# Substitutions in a minibinder against the ATP synthase epsilon chain

The target is the ATP synthase epsilon chain of Candidatus Pelagibacterales.

Target sequence: MADNIHLEIVTPKQVAYSKSVDSVVVSGIEGDMEIFKDHISLITFLKPGKIIAKSGNDSDTFFSTGGTVEFSNNKLSILLDNFFDSTAFQSEELQKLKQNAEKKLNNKEISDEEVYLNNQIIEQINNLKS

Starting binder: DVKEEIEKIIKEIESFKKEFKNSSKKEIRKFIKKIFKIVKQVPKDNDDDDDEDELRAFWKLVMYFLRALAPYLNR

A model of the two together, with the target as the first chain:
């Protein structure tokens, strides 16, 4: 019997990922966490960073700038504003996202929370380079 | 109908907006689960310009409101 959870990643335009996986690592606002079968119910919020879906010896890695996570009954649902799989980590779309964050930081009227968020976006996009 | 589903979610958010600061963590979690169920039922539109603008505005509202609930779950 496979020990898995069902991961569904939803964006405004599509269900971007829907698959049974062994576990998922998310970059939560309170720290990274890994969610397995029979994890207690949780709701958490994502900071800019990676989402890693692990299945056997394989993994699928995604990037997002934020979202909301709900887990219950071995179903993990993630709502994202932006979704990038590993093939898109060097895409022009991701570089535009970084440039937009840089432009927002030049606006002196943004809140401290917005400054933190945009710096995190830039930092985490830079960390996708290896 | 995409418009009906969007209106339903907006009504739920506006109603809960009046209450959530005095709601228990359990009630807030229940509300978030309800929103997830409804949002997943909204049909996705690839190429309709009018629906795309409305869907973007709706998504921003949902994401913003859900994120605003975080301090009340962590208190």
């Amino acid at each position: 019997m496979a020990d898995n959870i069902h991961l569904e990643i939803v964006t405004p335009k599509q269900v971007a990922y829907s698959k049974s996986v062994d576990s998922v690592v998310v970059s939560g606002i309170e720290g990274d966490m890994e969610i397995f079968k029979d994890h207690i119910s949780l709701i958490t919020f994502l900071k800019p960073g990676k989402i890693i879906a692990k299945s056997g010896n394989d993994s699928d890695t995604f990037f997002s700038t934020g979202g909301t996570v709900e887990f219950s009954n071995n179903k993990l649902s993630i709502l994202l504003d932006n979704f990038f799989d590993s093939t898109a980590f060097q895409s022009e779309e991701l570089q535009k996202l970084k440039q937009n964050a840089e432009k927002k930081l030049n606006n002196k009227e943004i809140s401290d929370e917005e400054v933190y968020l945009n710096n995190q976006i830039i930092e985490q996009i830079n960390n996708l380079k290896s | 109908d995409v418009k009906e589903e969007i209106e339903k979610i907006i009504k739920e958010i506006e109603s809960f907006k009046k209450e959530f600061k005095n709601s228990s963590k359990k009630e807030i979690r229940k509300f978030i689960k309800k929103i997830f169920k409804i949002v997943k039922q909204v049909p996705k539109d690839n190429d309709d310009d009018d629906d795309e603008d409305e869907l973007r505005a709706f998504w921003k509202l949902v994401m913003y409101f859900l994120r605003a609930l975080a301090p009340y779950l962590n208190r």

All structures and effects of substitutions described here are computed predictions, not measurements.

1. One would expect the variant with Lys33→Ala, Phe36→Tyr and Leu55→Ala to bind far more weakly than its parent sequence, the starting binder. It has no reliable pose. In the parent, Lys33 rests against target Glu70, and Phe36 covers target Thr68, Val69, Glu70, Ser77 and Leu79. Trimming the lysine or burying a hydroxyl may disturb this patch.

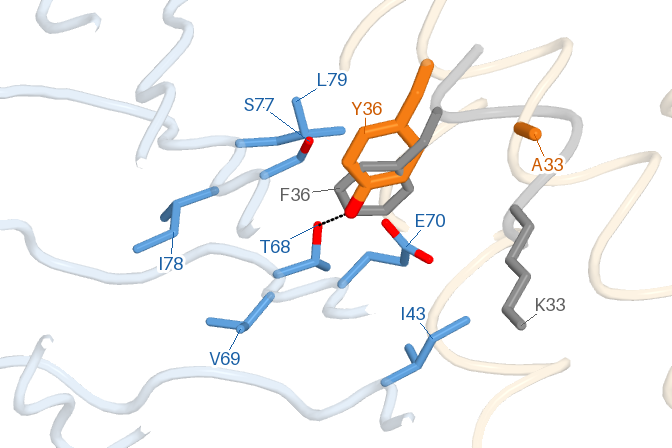
Phe36→Tyr and Lys33→Ala near target Thr68, Glu70 and Leu79, with old side chains gray, new ones orange and target residues blue. Dashes in these pictures mark polar contacts in a single prediction; the description keeps to bonds found in a majority of the models.

2. The binder bearing Leu55→Pro and Ala70→Asp is predicted to engage the target less tightly than the parent sequence. Asp70 still meets target Phe45 but sets a charge against its nonpolar ring, while proline may distort helix 3. Binder Asn74 also loses its hydrogen bond to target Glu30.

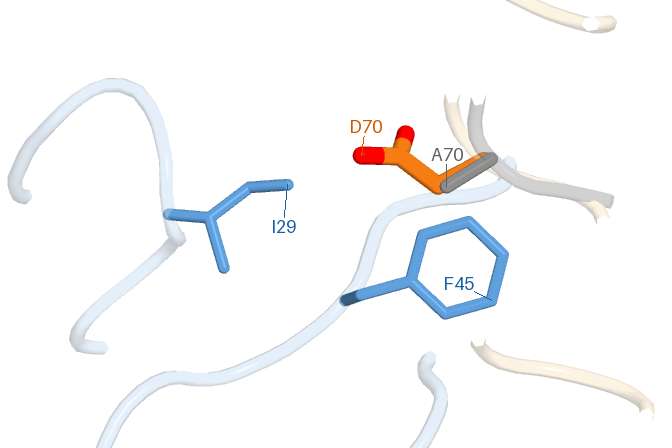
Ala70→Asp beside target Ile29 and Phe45.

3. Given Ile32→Phe, Lys44→Arg, Glu52→Asp and Leu55→Phe, binding is expected to diminish. Phe32 reaches beyond target Ile43 to Phe45, Thr68 and Glu70, Arg44 hydrogen-bonds to the target backbone at Thr11 and Pro12, and Phe55 leans on that proline. The shorter Asp52, however, loses the salt bridge to target Lys13. The added contacts bring no net benefit.

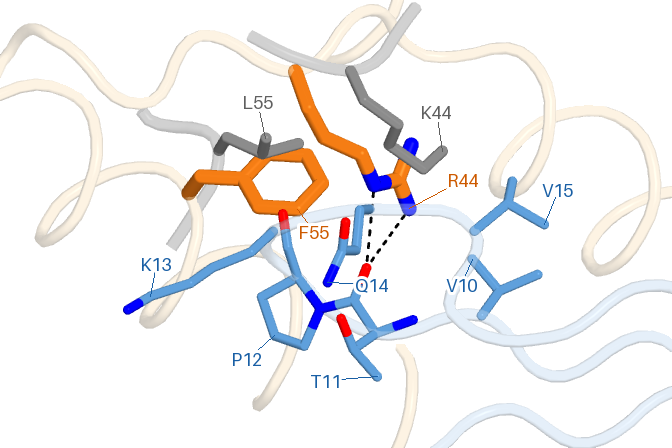
Lys44→Arg and Leu55→Phe along target Val10 to Val15.

4. Under Phe20→Tyr, Ala70→Ile and Pro71→Leu, the modelled interface becomes stronger. Ala70 touched only Phe45 on the target, whereas Ile70 also reaches Ile43, Thr44 and Thr68. Leu71 adds a contact with target Phe45, and Tyr20 makes no steady contact. Fuller burial of this largely nonpolar patch is a plausible cause. This variant becomes the parent sequence.

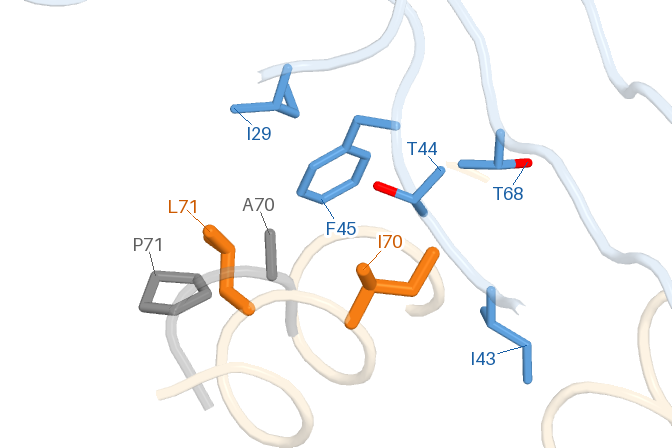
Ala70→Ile and Pro71→Leu near target Ile43, Thr44, Phe45 and Thr68.

5. Checked in silico, Phe36→Ile with Asp45→Glu looks like a wash, so the parent sequence stays. Of the ring's partners, Ile36 keeps only target Glu70, and Glu45 gives up a marginal contact with target Lys13. An aromatic ring at binder position 36 appears dispensable.

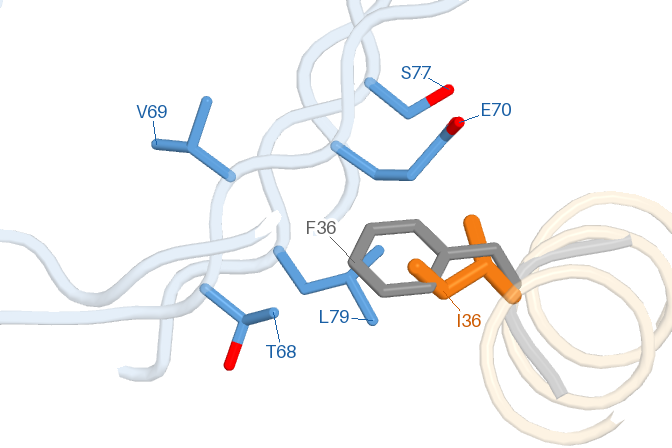
Phe36→Ile opposite target Thr68, Glu70 and Leu79.

6. The variant with Lys33→Glu, Phe36→Glu, Arg67→Lys and Ile70→Met is a far weaker predicted binder than the parent sequence. Its placement is too uncertain to assign contacts. Lys33 and Phe36 both lay against target Glu70, so glutamates there may be repelled, although no substitution is tested alone.

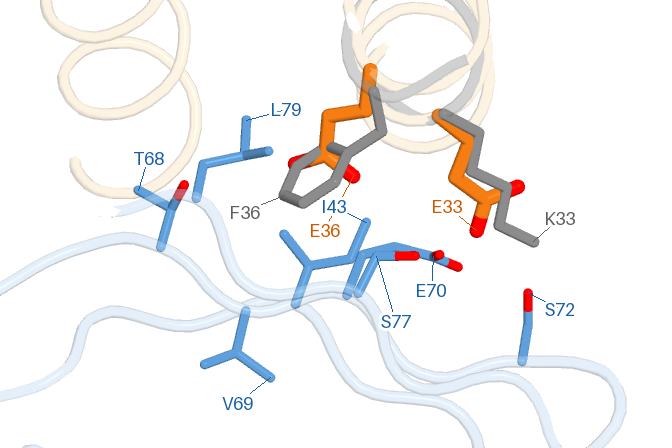
Phe36→Glu and Lys33→Glu laid onto the parent pose near target Ile43, Glu70 and Leu79.

7. One would expect the variant with Phe36→Ile, Ile38→Lys, Trp59→His and Met63→Leu to bind more tightly than the parent sequence. His59 keeps tryptophan's contacts with target Val10, Thr11 and Pro12, and hydrogen-bonds to the target's Leu80 backbone instead of Asp81. Leu63 extends from target Leu79 to Gly67, Leu80 and Asp81, so the two neighbours may fit better together. Ile36 touches target Glu70 and Leu79, while Lys38 has no steady partner. All four carry forward.

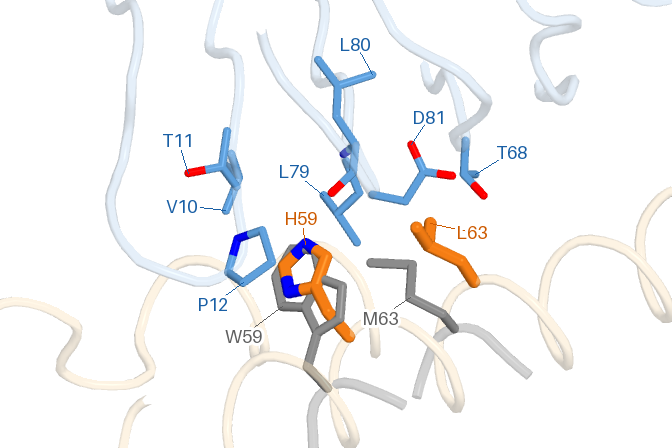
Trp59→His and Met63→Leu among target Val10, Pro12, Leu79, Leu80 and Asp81.

8. The binder bearing Ile36→Tyr, Lys40→Val, Arg67→Asn and Asn74→Leu is predicted to engage far less tightly than the parent sequence. No dependable pose emerges. Valine cannot reproduce Lys40's salt bridge to target Glu8 or its hydrogen bond to target Ser77. Tyr36 also accompanied the large drop in variant 1 and may contribute.

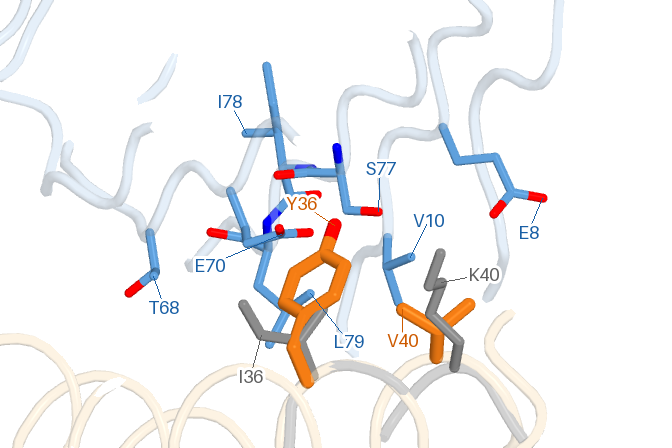
Ile36→Tyr and Lys40→Val laid onto the parent pose near target Glu8, Glu70 and Ser77.

9. Given Ile32→Asn, Ile36→Lys, Lys44→Asp and Ile70→Phe, expected binding is greatly diminished. The binder cannot be placed with confidence. Polar side chains replace the isoleucines that covered target Ile43 and Leu79, probably sacrificing hydrophobic burial. The charge reversal beside target Val10, Lys13 and Gln14, or the bulk of binder Phe70, could also matter.

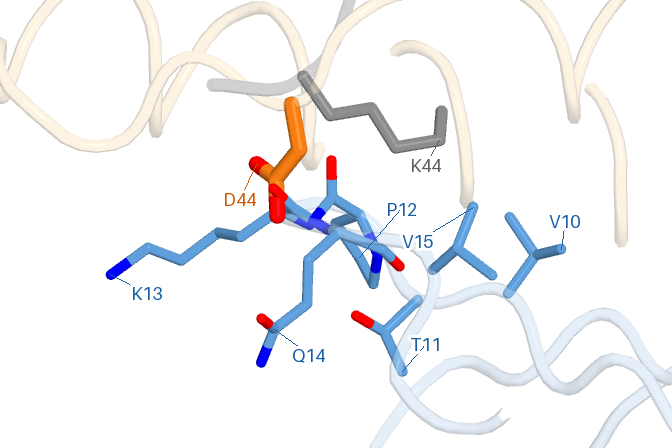
Lys44→Asp laid onto the parent pose beside target Val10, Lys13 and Gln14.

10. Under Asp45→Glu and Ile70→Arg, the modelled interface becomes much weaker. The pose is again uncertain. Since Glu45 was tolerated in variant 5, the likelier cause is Arg70, which brings a long, charged side chain to where isoleucine nestled against target Ile43, Thr44 and Phe45.

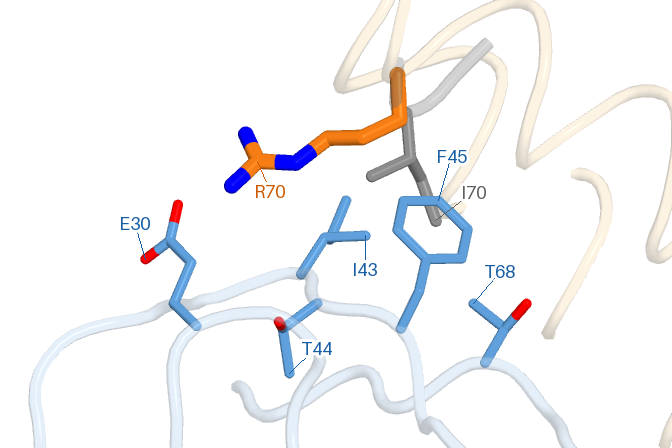
Ile70→Arg near target Ile43, Thr44 and Phe45.

11. Checked in silico, Glu52→Leu with Arg67→Lys looks like an upgrade in predicted binding. Lys67 keeps arginine's contact with target Phe45 and adds a salt bridge to target Glu113. Leu52 gives up the salt bridge to target Lys13 but still lies against it, perhaps along its hydrocarbon stem. Either could supply the gain, and both enter the parent sequence.

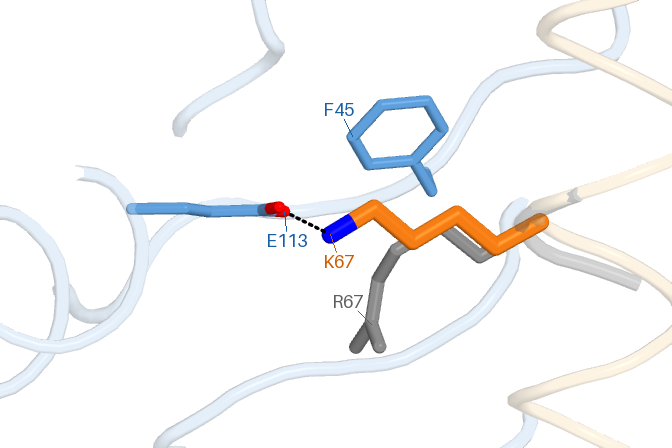
Arg67→Lys with target Phe45 and Glu113.

12. The variant with Asn46→Lys and Leu66→Phe is computed to be a far weaker binder than the parent sequence. Phe66 keeps target Thr68 and adds Leu79. Lys46, in the binder's loop, newly meets target Lys13 and Gln14, possibly bringing like charges together. Binder Lys33 and Lys44 lose target Ile43 and Val10, respectively. These shifts hardly explain so large a drop.

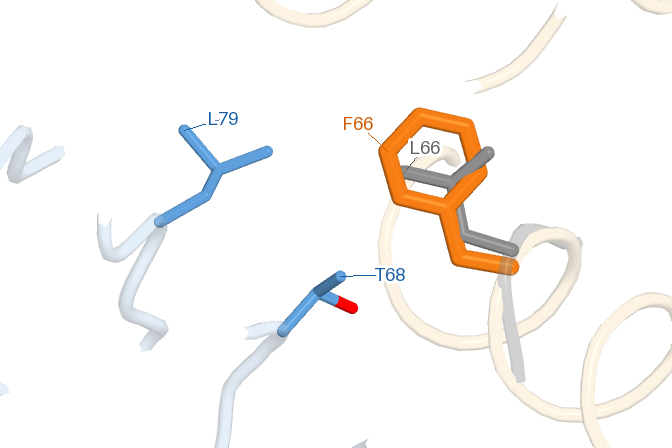
Leu66→Phe beside target Thr68 and Leu79.

13. One would expect the variant with Lys33→Phe and Lys40→Leu to bind much more weakly than the parent sequence. It finds no convincing pose. Both substitutions remove positive charges facing acidic target residues, Glu70 and Glu8. As in variant 8, a nonpolar residue 40 cannot form lysine's salt bridge or hydrogen bond, which may account for both results.

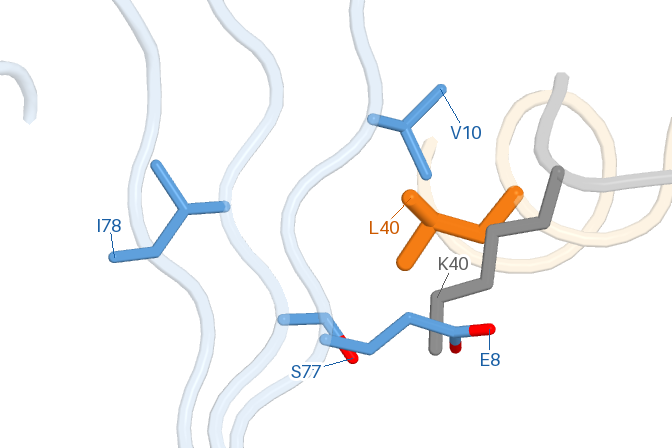
Lys40→Leu near target Glu8, Val10 and Ser77.

14. The binder bearing Lys33→Arg, Pro43→Val, Leu66→Phe and Asn74→Met is predicted to engage more tightly than the parent sequence, and replaces it. Arg33 adds a salt bridge to target Glu70. Val43 meets target Val10, Gln14 and Val15, where proline had no steady contact, although binder Lys44 loses contacts nearby. Met74 settles against target Ile29, and binder Asn46 hydrogen-bonds to the backbone of target Lys13. Phe66 stays on target Thr68, and its tolerance here suggests that Lys46 was the liability in variant 12.

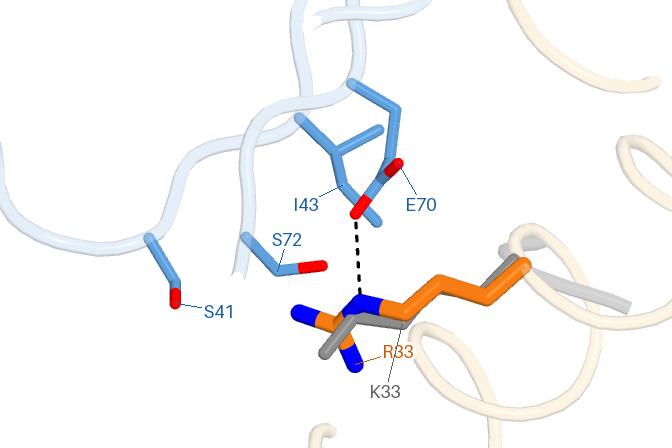
Lys33→Arg near target Ile43 and Glu70.

15. Given Arg56→Ile, Leu63→Ser, Lys67→Glu and Ile70→Val, predicted binding is diminished. Ile56 retains target Pro12, but Ser63 loses leucine's packing and only grazes target Asp81, and Val70 keeps only target Phe45. Glu67 replaces the salt bridge to target Glu113 with a pairing of like charges. Lost packing and repulsion may both contribute.

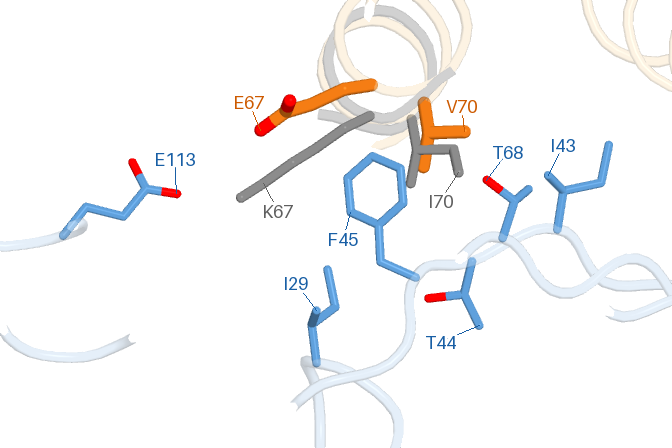
Ile70→Val and Lys67→Glu near target Ile43, Phe45 and Glu113.

16. Under Lys40→Pro, Lys44→Glu, Leu63→Val and Phe66→Trp, the modelled interface becomes far weaker. No trustworthy pose remains. Pro40 removes the salt bridge to target Glu8 and may kink helix 2. Val63 may underfill the space by target Gly67, and Trp66 may crowd target Thr68, but these effects cannot be separated.

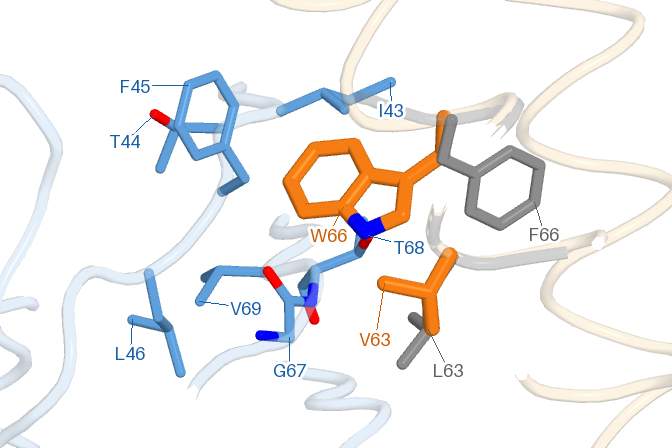
Leu63→Val and Phe66→Trp laid onto the parent pose near target Phe45, Gly67 and Thr68.

The best design is variant 14, which also carries the substitutions of variants 4, 7 and 11. Its interface is confidently modelled, and it is predicted to bind far better than the starting binder.

Final binder: DVKEEIEKIIKEIESFKKEYKNSSKKEIRKFIRKIIKKVKQVVKDNDDDDDLDELRAFHKLVLYFFKALILYLMR

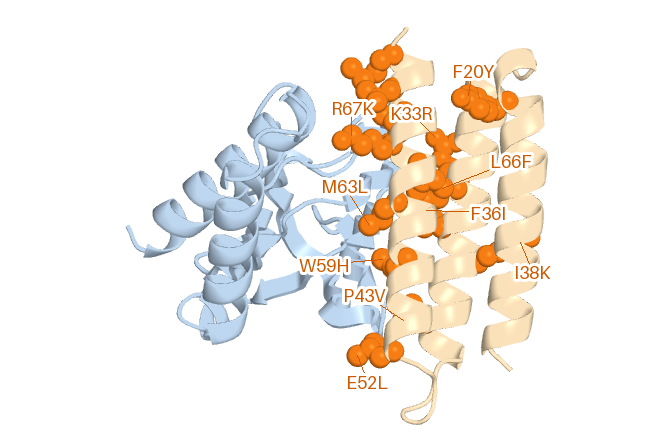
The final complex, with the target pale blue, the binder pale orange and side chains that differ from the start as orange spheres.

The predictions favor a nonpolar core on the binder: Ile32, Ile70 and Leu71 over target Ile43 and Phe45, and Ile36, Val39, Leu63 and Phe66 over target Leu79 and Thr68. Beside it, binder His59 combines packing with a hydrogen bond to the target's Leu80 backbone, while Val43 and Met74 extend the nonpolar contact. They also favor positive side chains opposite the target's glutamates: binder Lys40 for Glu8, Arg33 for Glu70 and Lys67 for Glu113.

The predictions disfavor charge at binder position 70, tyrosine or charge at 36, acids at 33 or 67, smaller side chains than leucine at 63, lysine at 46, new prolines within the helices and any tested replacement of Lys40. Because every variant combines substitutions, each of these preferences remains an inference.